# Reading a binder for Apoptosis inhibitor 5, one replacement at a time

The target is Apoptosis inhibitor 5 from the plant *Striga asiatica*; the sequence below may be one domain of it.

Target sequence: MAGSHASEAYLARLHASAFGKAVGSAQMIPKFFKHFPELSEQALDQHISLCEDEELGVLVQAIRGLPLFCKDTPEHLVKIVDILGQLLIAGDIVERDAVHKALTTLLRQDVKSKF

The site is mostly helical. Target residues M28, I29, F32, F33, F36, L39 and A43 offer a greasy, partly aromatic surface. Around them lie polar and charged groups: Y10, S25 and Q46, the positive K21 and K31, and the negative E38, D53 and E55.

The binder is a 74-residue minibinder that meets this site with its second and third helices.

Starting binder: SLEELIDFLFNNPKSADEEFDALFEIRDILFDILEGGFEDEEDEEDEEEFMAKARILFKLFLEVDSAIQKRKRQ

The two are predicted to dock like this:
């Protein structure tokens, strides 16, 4: 009896480094938020807190996930652009590269919606 | 179990390291349950029941992750 898949997967992740712990949240929230519209604002607020993480690996992954929050939910766009703008001014080179890519993704989404 | 970890967090004095370990453990359990549920496609009869439970679990996941982040800032 091997136990449940959740137990085995959990044990594998438990051996991961500190980066795996925080980076995991940055990947998880954008994956599920669309299934729960009544929690969408809470999910976005939590994800934004990951963009403010001092650990560079966490904040880069979180920044890269921001466009997913407005792909089908345009009411989030203003908040996301505001966050990206703040990070573009204050961030280091790696952070600004991630912001640039996220902005490019958002602009391509906006251009398509015009057409 | 998930309930035991939650009870541990609320009902026991603990070090910061112990609290982080428990919070991360709860988060990862919630993620595995959610991911497995959506990946298995067991939607023949109980999809509505699954989604109601999943909504509760996702809300709890967000609250646990918020607690983790608050503790990281000290």
């Amino acid at each position: 009896m091997a136990g449940s898949h959740a137990s085995e997967a959990y044990l594998a992740r438990l051996h991961a480094s500190a980066f795996g712990k925080a980076v995991g949240s940055a990947q998880m929230i954008p994956k599920f938020f669309k299934h729960f519209p009544e929690l969408s604002e809470q999910a976005l607020d939590q994800h934004i807190s990951l963009c403010e993480d001092e650990e560079l690996g966490v904040l880069v992954q979180a920044i890269r996930g921001l466009p997913l929050f407005c792909k089908d939910t345009p009411e989030h766009l203003v908040k996301i652009v505001d966050i990206l703008g703040q990070l573009l001014i204050a961030g280091d080179i790696v952070e600004r590269d991630a912001v640039h890519k996220a902005l490019t993704t958002l602009l391509r989404q906006d251009v398509k919606s015009k057409f | 179990s998930l309930e035991e970890l939650i009870d541990f967090l609320f009902n026991n004095p603990k070090s910061a390291d112990e609290e982080f370990d428990a919070l991360f453990e709860i988060r990862d359990i919630l993620f595995d349950i959610l991911e497995g549920g959506f990946e298995d496609e067991e939607d023949e009869e109980d999809e509505e029941e699954f989604m109601a439970k999943a909504r509760i679990l996702f809300k709890l996941f967000l609250e646990v992750d918020s607690a983790i982040q608050k503790r990281k800032r000290q």

At the start, binder F38, F58, F61 and L62 cover much of the greasy surface, while R55 and K72 pair with target acids. Every structure and outcome here is computed by a prediction model; none has been tested by experiment. Each candidate is compared with the parent sequence, meaning the best design so far.

## F24N

Q: I'm deciding whether to order the F24N candidate, which puts a small polar side chain on the binder's helix 2. Is it predicted to bind better or worse than the parent sequence?

A: Neither; predicted binding is about the same, and the parent sequence stays. F24 has no steady contact with the target here, and N24 only grazes target A18. With so little at stake on either side, a flat result is unsurprising.

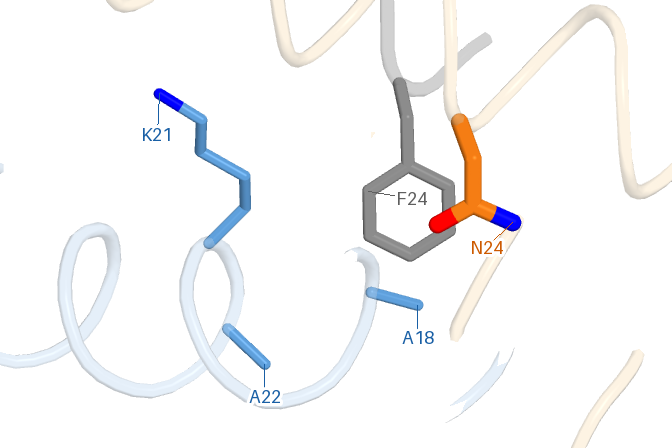
Close-up of F24N near target A18, K21 and A22, with the old side chain gray, the new one orange and the target's residues blue. Only one of the repeated predictions is pictured each time, with dashes for its possible hydrogen bonds; the discussion ignores those that don't recur across predictions.

## R27H

Q: Will the target be bound less tightly after R27H, a replacement in the middle of helix 2?

A: No, more tightly, by prediction, so H27 joins the parent sequence. R27 lies against target K21; H27 stays there and adds an H-bond to S25. A likely reason is that histidine, usually neutral, sits more easily beside a positive lysine than arginine does. Elsewhere, binder D17 now meets Y10, F20 meets L14 and F24 meets S17.

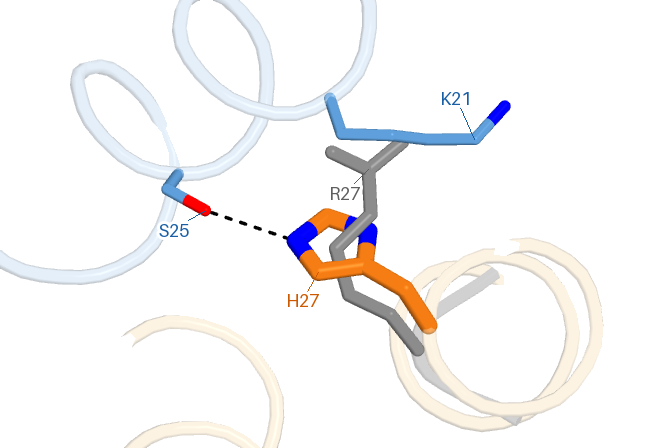
Close-up of R27H, with the old binder laid onto the new pose, beside target K21 and S25.

## E35D

Q: Quick question: does E35D, near the end of helix 2, make the binder bind the target better?

A: No, predicted binding stays about the same, and E35 is kept. E35 touches target M28 and F32 only lightly, whereas D35 forms a salt bridge with K31. Both side chains are negative, so the replacement changes length rather than charge. The new salt bridge brings no predicted gain.

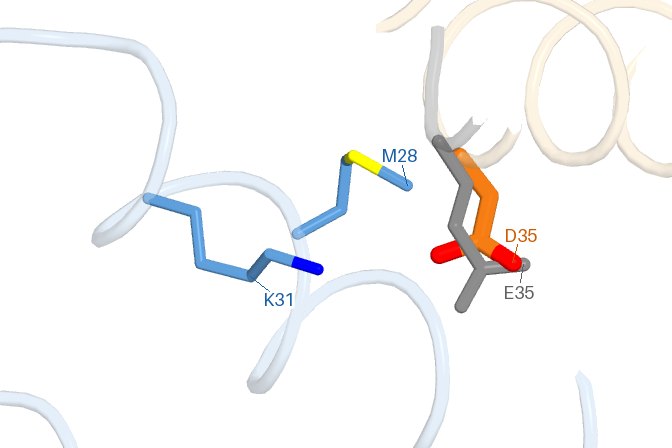
Close-up of E35D near target M28 and K31.

## F24N, with H27 in place

Q: I'm deciding whether to order F24N again, now that the parent sequence carries H27. Is it expected to bind better or worse?

A: Neither; the model again puts it about level, and F24 stays. This time F24 has real contacts to lose: target L14, S17, A18 and K21. N24 keeps K21 and gains an H-bond to S17. That polar contact may offset the lost greasy ones, helped by binder I68 reaching A18, though D65 loses some contact with Q46.

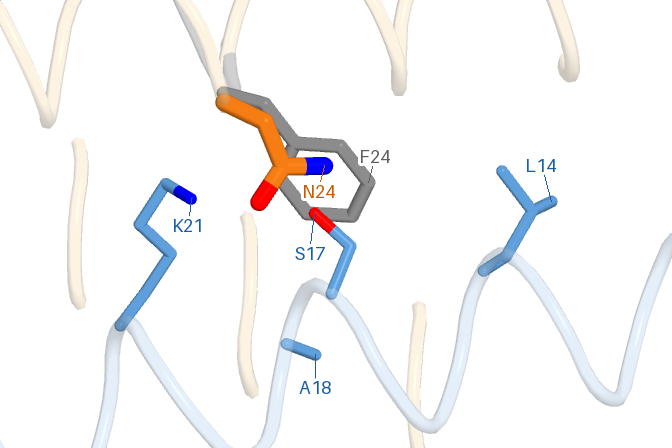
Close-up of F24N among target L14, S17, A18 and K21.

## D21E

Q: Will the target be bound less tightly after D21E, which lengthens an acidic side chain early in helix 2?

A: No, equally tightly as far as the model can tell, so D21 remains. Neither D21 nor E21 has a steady contact with the target. The charge is unchanged and the extra length finds nothing to hold, which fits the flat result.

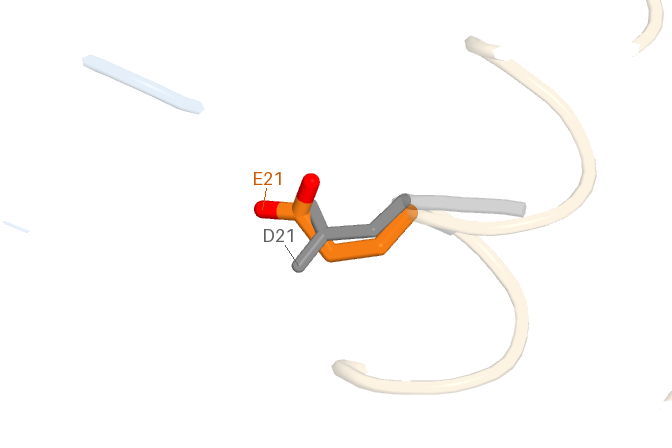
Close-up of D21E, with no target residue close enough to be drawn.

## F38G, D65V and S66G

Q: Quick question: does combining F38G at the end of helix 2 with D65V and S66G on helix 3 make the binder bind better?

A: No, it is predicted to bind far worse, and all three are dropped. In the parent sequence, F38 covers target F32, D65 H-bonds to S25 and Q46, and S66 lightly touches Q46. The candidate has no reliable predicted placement, so its new contacts cannot be read. Losing an aromatic ring and an acid together is a plausible cause, but the share of each replacement is unknown.

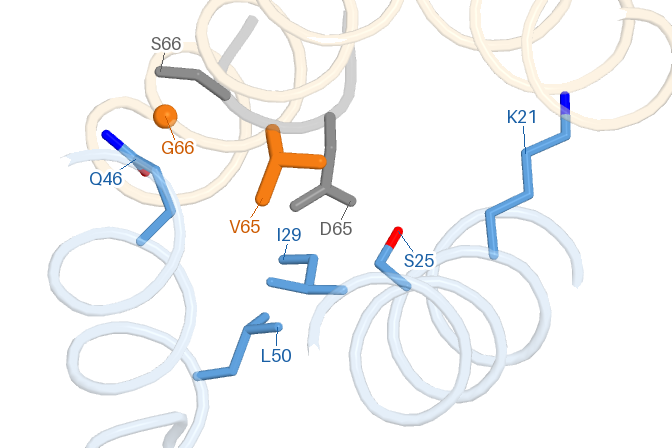
Close-up of D65V and S66G near target K21, S25, I29, Q46 and L50.

## E35V, F61H and K72T

Q: I'm deciding whether to order the candidate with E35V on helix 2 and F61H and K72T on helix 3. Is it predicted to bind better or worse than the parent sequence?

A: Neither, it comes out about the same, and the parent sequence stands. V35 rests on target M28. H61 keeps M28 and swaps its contact with S25 for an H-bond. T72 gives up K72's salt bridge with D53 and only brushes A18. Binder Q69 leaves L50 but gains H-bonds to Q46 and S49. Gains and losses may cancel, though the trio cannot show which matter.

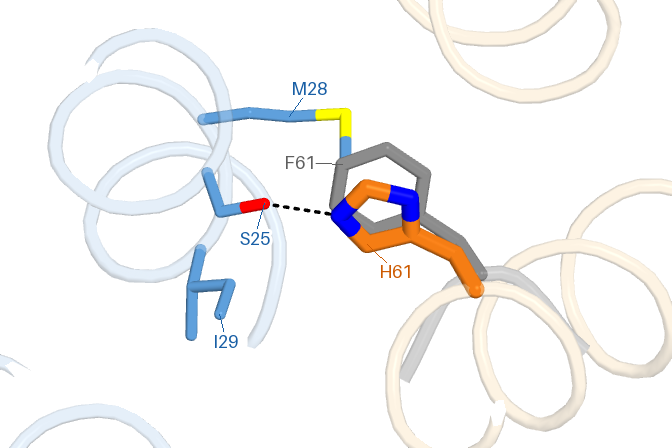
Close-up of F61H near target S25, M28 and I29.

## F20Y, F61I and D65N

Q: Will the target be bound less tightly after F20Y on helix 2 together with F61I and D65N on helix 3?

A: Yes, far less tightly, according to the prediction, so none is kept. Before the change, F20 meets target L14, F61 meets S25 and M28, and D65 H-bonds to S25 and Q46. Afterwards the model cannot place the binder with confidence. F61I removes a ring and D65N removes a charge; either could contribute, but nothing here separates them.

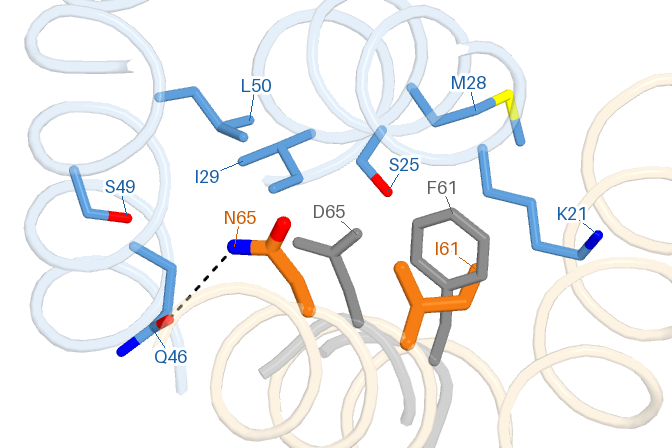
Close-up of F61I and D65N near target K21, S25, M28, I29, Q46, S49 and L50.

## H27Q, F31I and F58V

Q: Quick question: do H27Q and F31I on helix 2, joined by F58V on helix 3, make the binder bind the target better?

A: No, predicted binding is far worse, and the parent sequence is unchanged. H27 contacts target K21 and S25, F31 contacts G24 and M28, and F58 fills a greasy patch formed by I29, F32, F33, F36 and A43. No dependable pose replaces these. Shrinking F58 to valine probably leaves part of that patch uncovered, but the other two replacements may also share the cost.

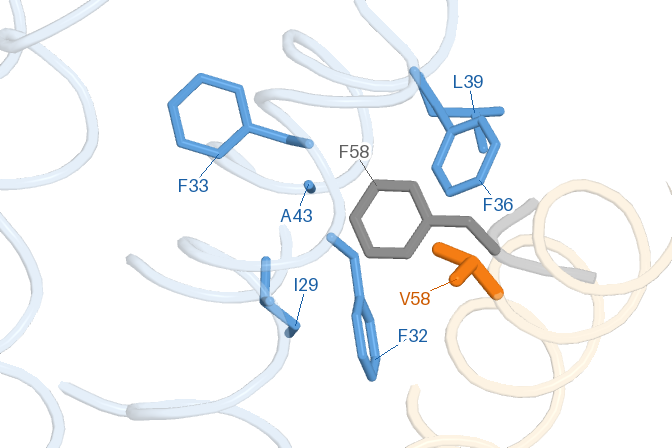
Close-up of F58V among target I29, F32, F33, F36, L39 and A43.

## D17E, F31S and A54M

Q: I'm deciding whether to order the candidate with D17E and F31S on helix 2 and A54M on helix 3. Is it expected to bind better or worse?

A: Better; predicted binding improves, and all three enter the parent sequence. E17 stays on target Y10, with an H-bond now made by its backbone, and its side chain forms a salt bridge with R13. S31 keeps only a faint touch on M28, while M54 still covers F36. Binder E35 also settles more firmly on M28 and F32, and R55 reaches L39. On the debit side, D28 loses contact with K21, and R73 loses an H-bond to the backbone of S49. The new opposite-charge pair may help, but the credit belongs to the set.

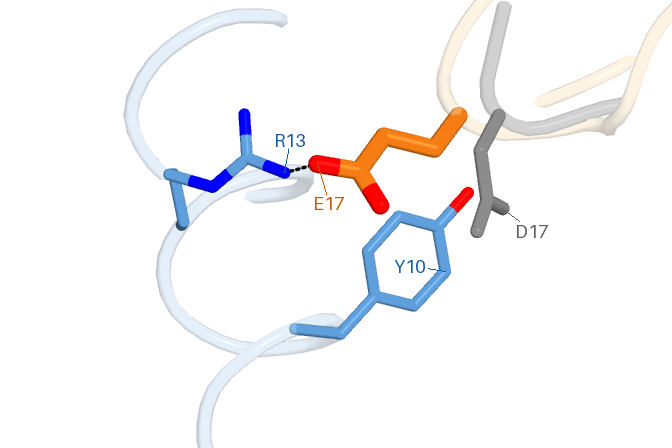
Close-up of D17E near target Y10 and R13.

## D43R

Q: Will the target be bound less tightly after D43R, in the loop between helices 2 and 3?

A: No, more tightly, the model predicts, and R43 is carried forward. Neither D43 nor R43 has a steady contact with the target, so the contacts do not explain the gain. One possibility is that a positive residue eases repulsion within this very acidic loop.

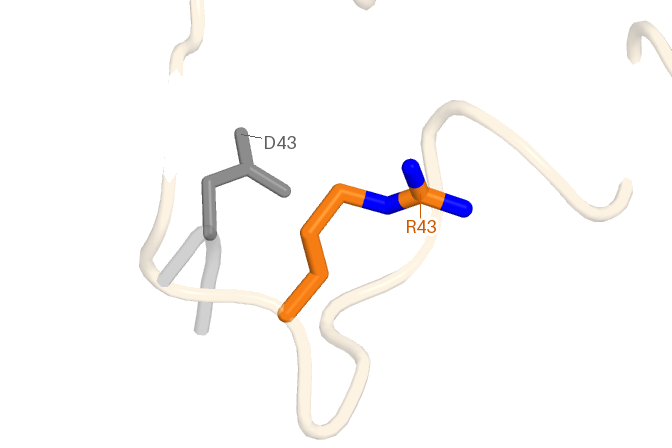
Close-up of D43R, with the old binder laid onto the new pose and no target residue close enough to be drawn.

## F24M, F61W and Q69L

Q: Quick question: does F24M on helix 2, with F61W and Q69L on helix 3, make the binder bind better?

A: No, it is predicted to bind worse, so the parent sequence holds. M24 keeps target S17 and K21 but loses L14 and A18. W61 touches the same residues as F61, namely S25, M28 and I29, and L69 adds S49 to L50. Salt bridges from E17 and D21 to R13 appear, as does an H-bond from R73 to S49. Yet H27 loses an H-bond to the backbone of K21, L34 loses M28 and F58 loses I29. The reduced greasy contact may outweigh the polar gains, but no single replacement can be blamed.

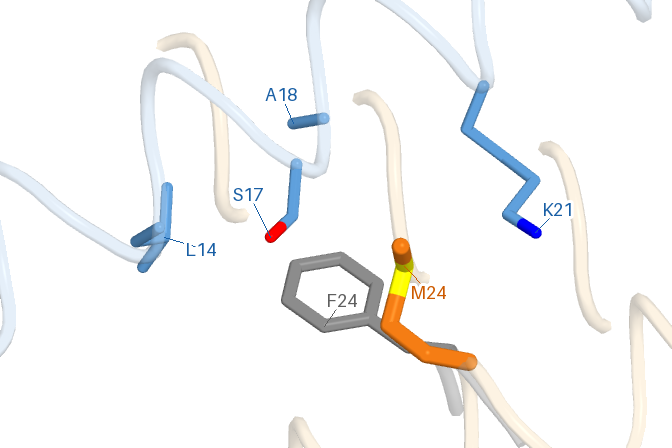
Close-up of F24M near target L14, S17, A18 and K21.

## E35L, D65A and K72Y

Q: I'm deciding whether to order the candidate with E35L on helix 2 and D65A and K72Y on helix 3. Does the model expect it to bind better or worse?

A: Neither; predicted binding is about the same, and nothing is carried forward. L35 keeps target M28 and F32 but gives up E35's salt bridge with K31. A65 loses D65's H-bonds to S25 and Q46. Y72 trades the salt bridge with D53 for L14 and H15, including an H-bond to H15, and keeps A18. Greasy and aromatic contacts may be making up for lost charge pairs.

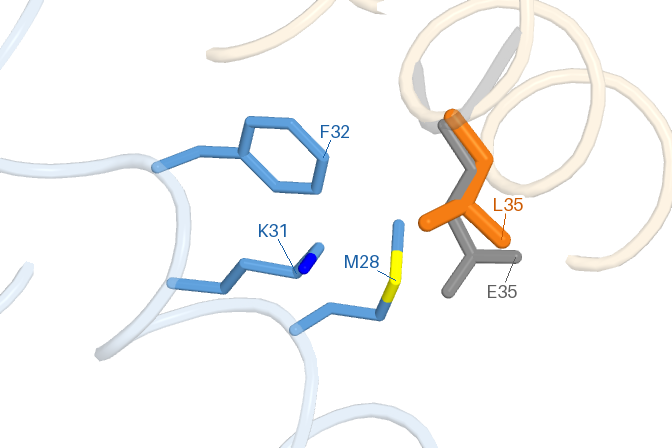
Close-up of E35L near target M28, K31 and F32.

## F24N, with R43 in place

Q: Will the target be bound less tightly after F24N in the current parent sequence?

A: Yes, far less tightly by prediction, and F24 stays. F24 touches target L14, S17, A18 and K21; N24 holds only K21, now with an H-bond. Binder L34 and E35 both lose M28, and E35 loses its salt bridge with K31. Asparagine is a poor substitute for greasy contact, but the same swap was neutral earlier, so its effect seems to depend on the surrounding sequence.

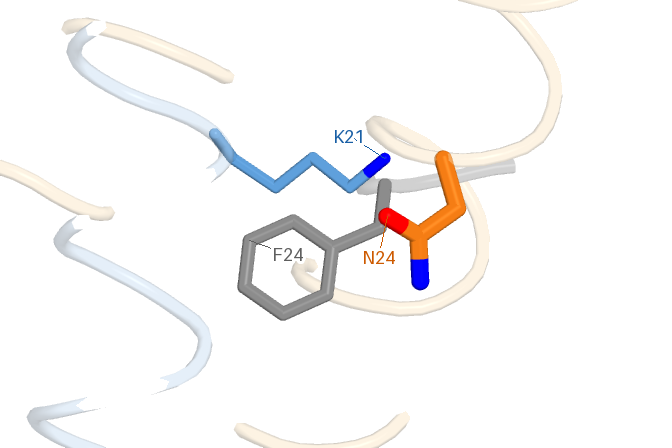
Close-up of F24N, with the old binder laid onto the new pose, beside target K21.

## D21E, with R43 in place

Q: Quick question: does D21E make this newer parent sequence bind the target better?

A: No, predicted binding stays about the same, so D21 remains for now. Neither acid has a steady contact with the target. Binder H27 loses its H-bond to the backbone of K21, without a clear predicted penalty.

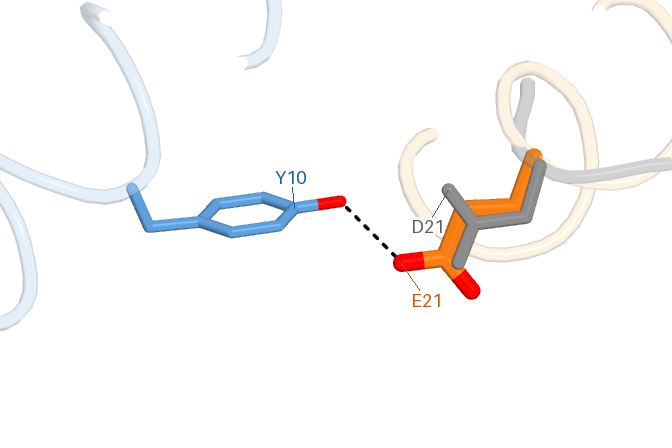
Close-up of D21E near target Y10.

## F20L, D21E and I33R

Q: I'm deciding whether to order the candidate combining F20L, D21E and I33R, all on helix 2. Is it predicted to bind better or worse?

A: Better; predicted binding goes up, and all three join the parent sequence. L20 gives up F20's contact with target L14, but E21 now touches L14 and Y10 and H-bonds to Y10. E17 reaches L14 too. R33, like I33, has no steady target contact, and H27 loses its H-bond to the backbone of K21. Since D21E alone was neutral, the gain seems to need its companions, though how they contribute is unclear.

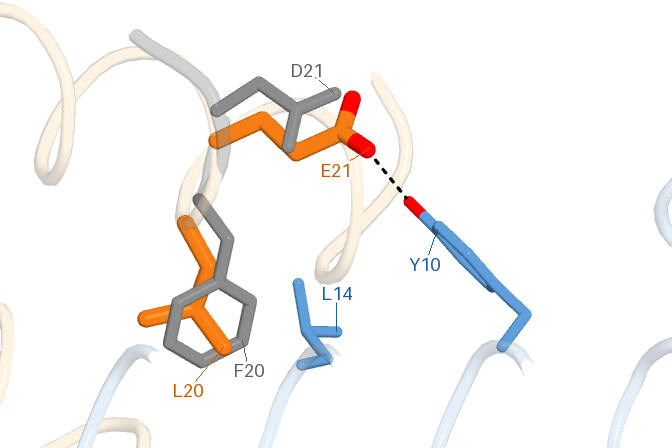
Close-up of F20L and D21E near target Y10 and L14.

## L20M, F38H and M51F

Q: Will the target be bound less tightly after L20M and F38H on helix 2 plus M51F on helix 3?

A: Yes, far less tightly, the model predicts, and all three are rejected. L20 has no steady contact to lose, but F38 covers target F32, H35 and F36, and M51 covers H35 and F36. No trustworthy pose remains. Putting a more polar ring at position 38 may hurt in this greasy area, but M51F could matter as well.

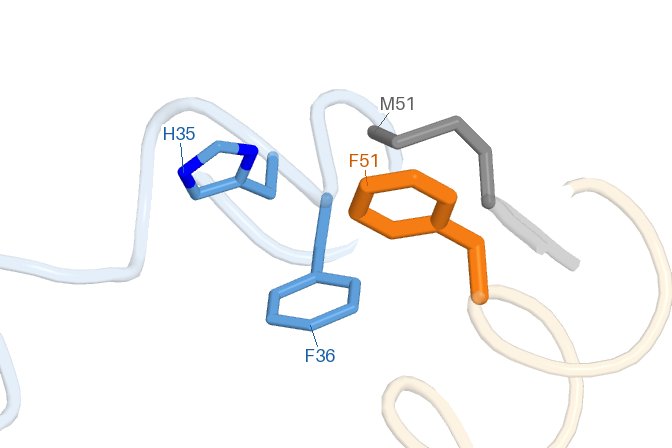
Close-up of M51F near target H35 and F36.

## The best design

The overall best is the parent sequence left standing, with D17E, F20L, D21E, R27H, F31S, I33R, D43R and A54M. It is predicted to bind far better than the starting binder, through a confidently modelled interface.

Final binder: SLEELIDFLFNNPKSAEEELEALFEIHDILSDRLEGGFEDEEREEDEEEFMAKMRILFKLFLEVDSAIQKRKRQ

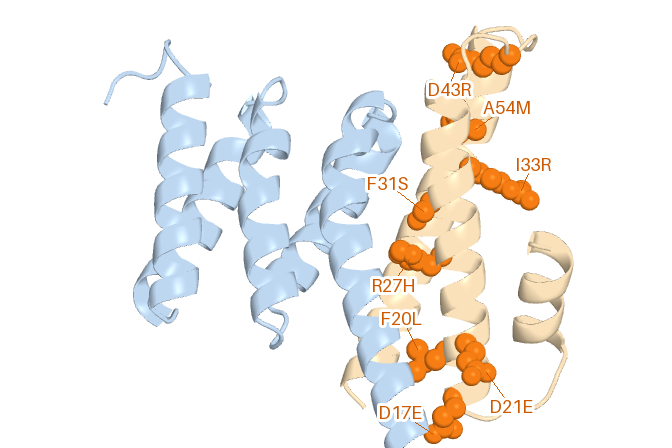
The whole final complex, target pale blue and binder pale orange, with the side chains that differ from the start as orange spheres.

## What this target wants from a binder

The predictions favor a greasy core. Binder F58 covers target I29, F32, F33, F36, L39 and A43, with F38, M51 and M54 around F36, and F61 and L62 near I29. Large hydrophobic side chains suit these positions. Replacements at F38 and F58 appear only in candidates that fare far worse, always in company, so caution is wiser than certainty. F61 is less clear: histidine sits in a neutral set, tryptophan and isoleucine in losing ones. F24 is best kept, since asparagine alone is neutral twice but strongly unfavorable later.

At the edge, acids at binder positions 17 and 21 suit target Y10 and its surroundings, although E21 helps only as part of a set. Histidine at 27 is predicted to beat arginine beside K21. Positions 35 and 72 look tolerant: charged, polar and greasy side chains there all appear in neutral candidates. D65 makes good H-bonds, yet alanine there also belongs to a neutral set.

What to avoid is stripping bulk from the greasy core, placing arginine against K21, and assuming that a new salt bridge or H-bond must improve binding. Residues away from the interface deserve attention too, as D43R suggests.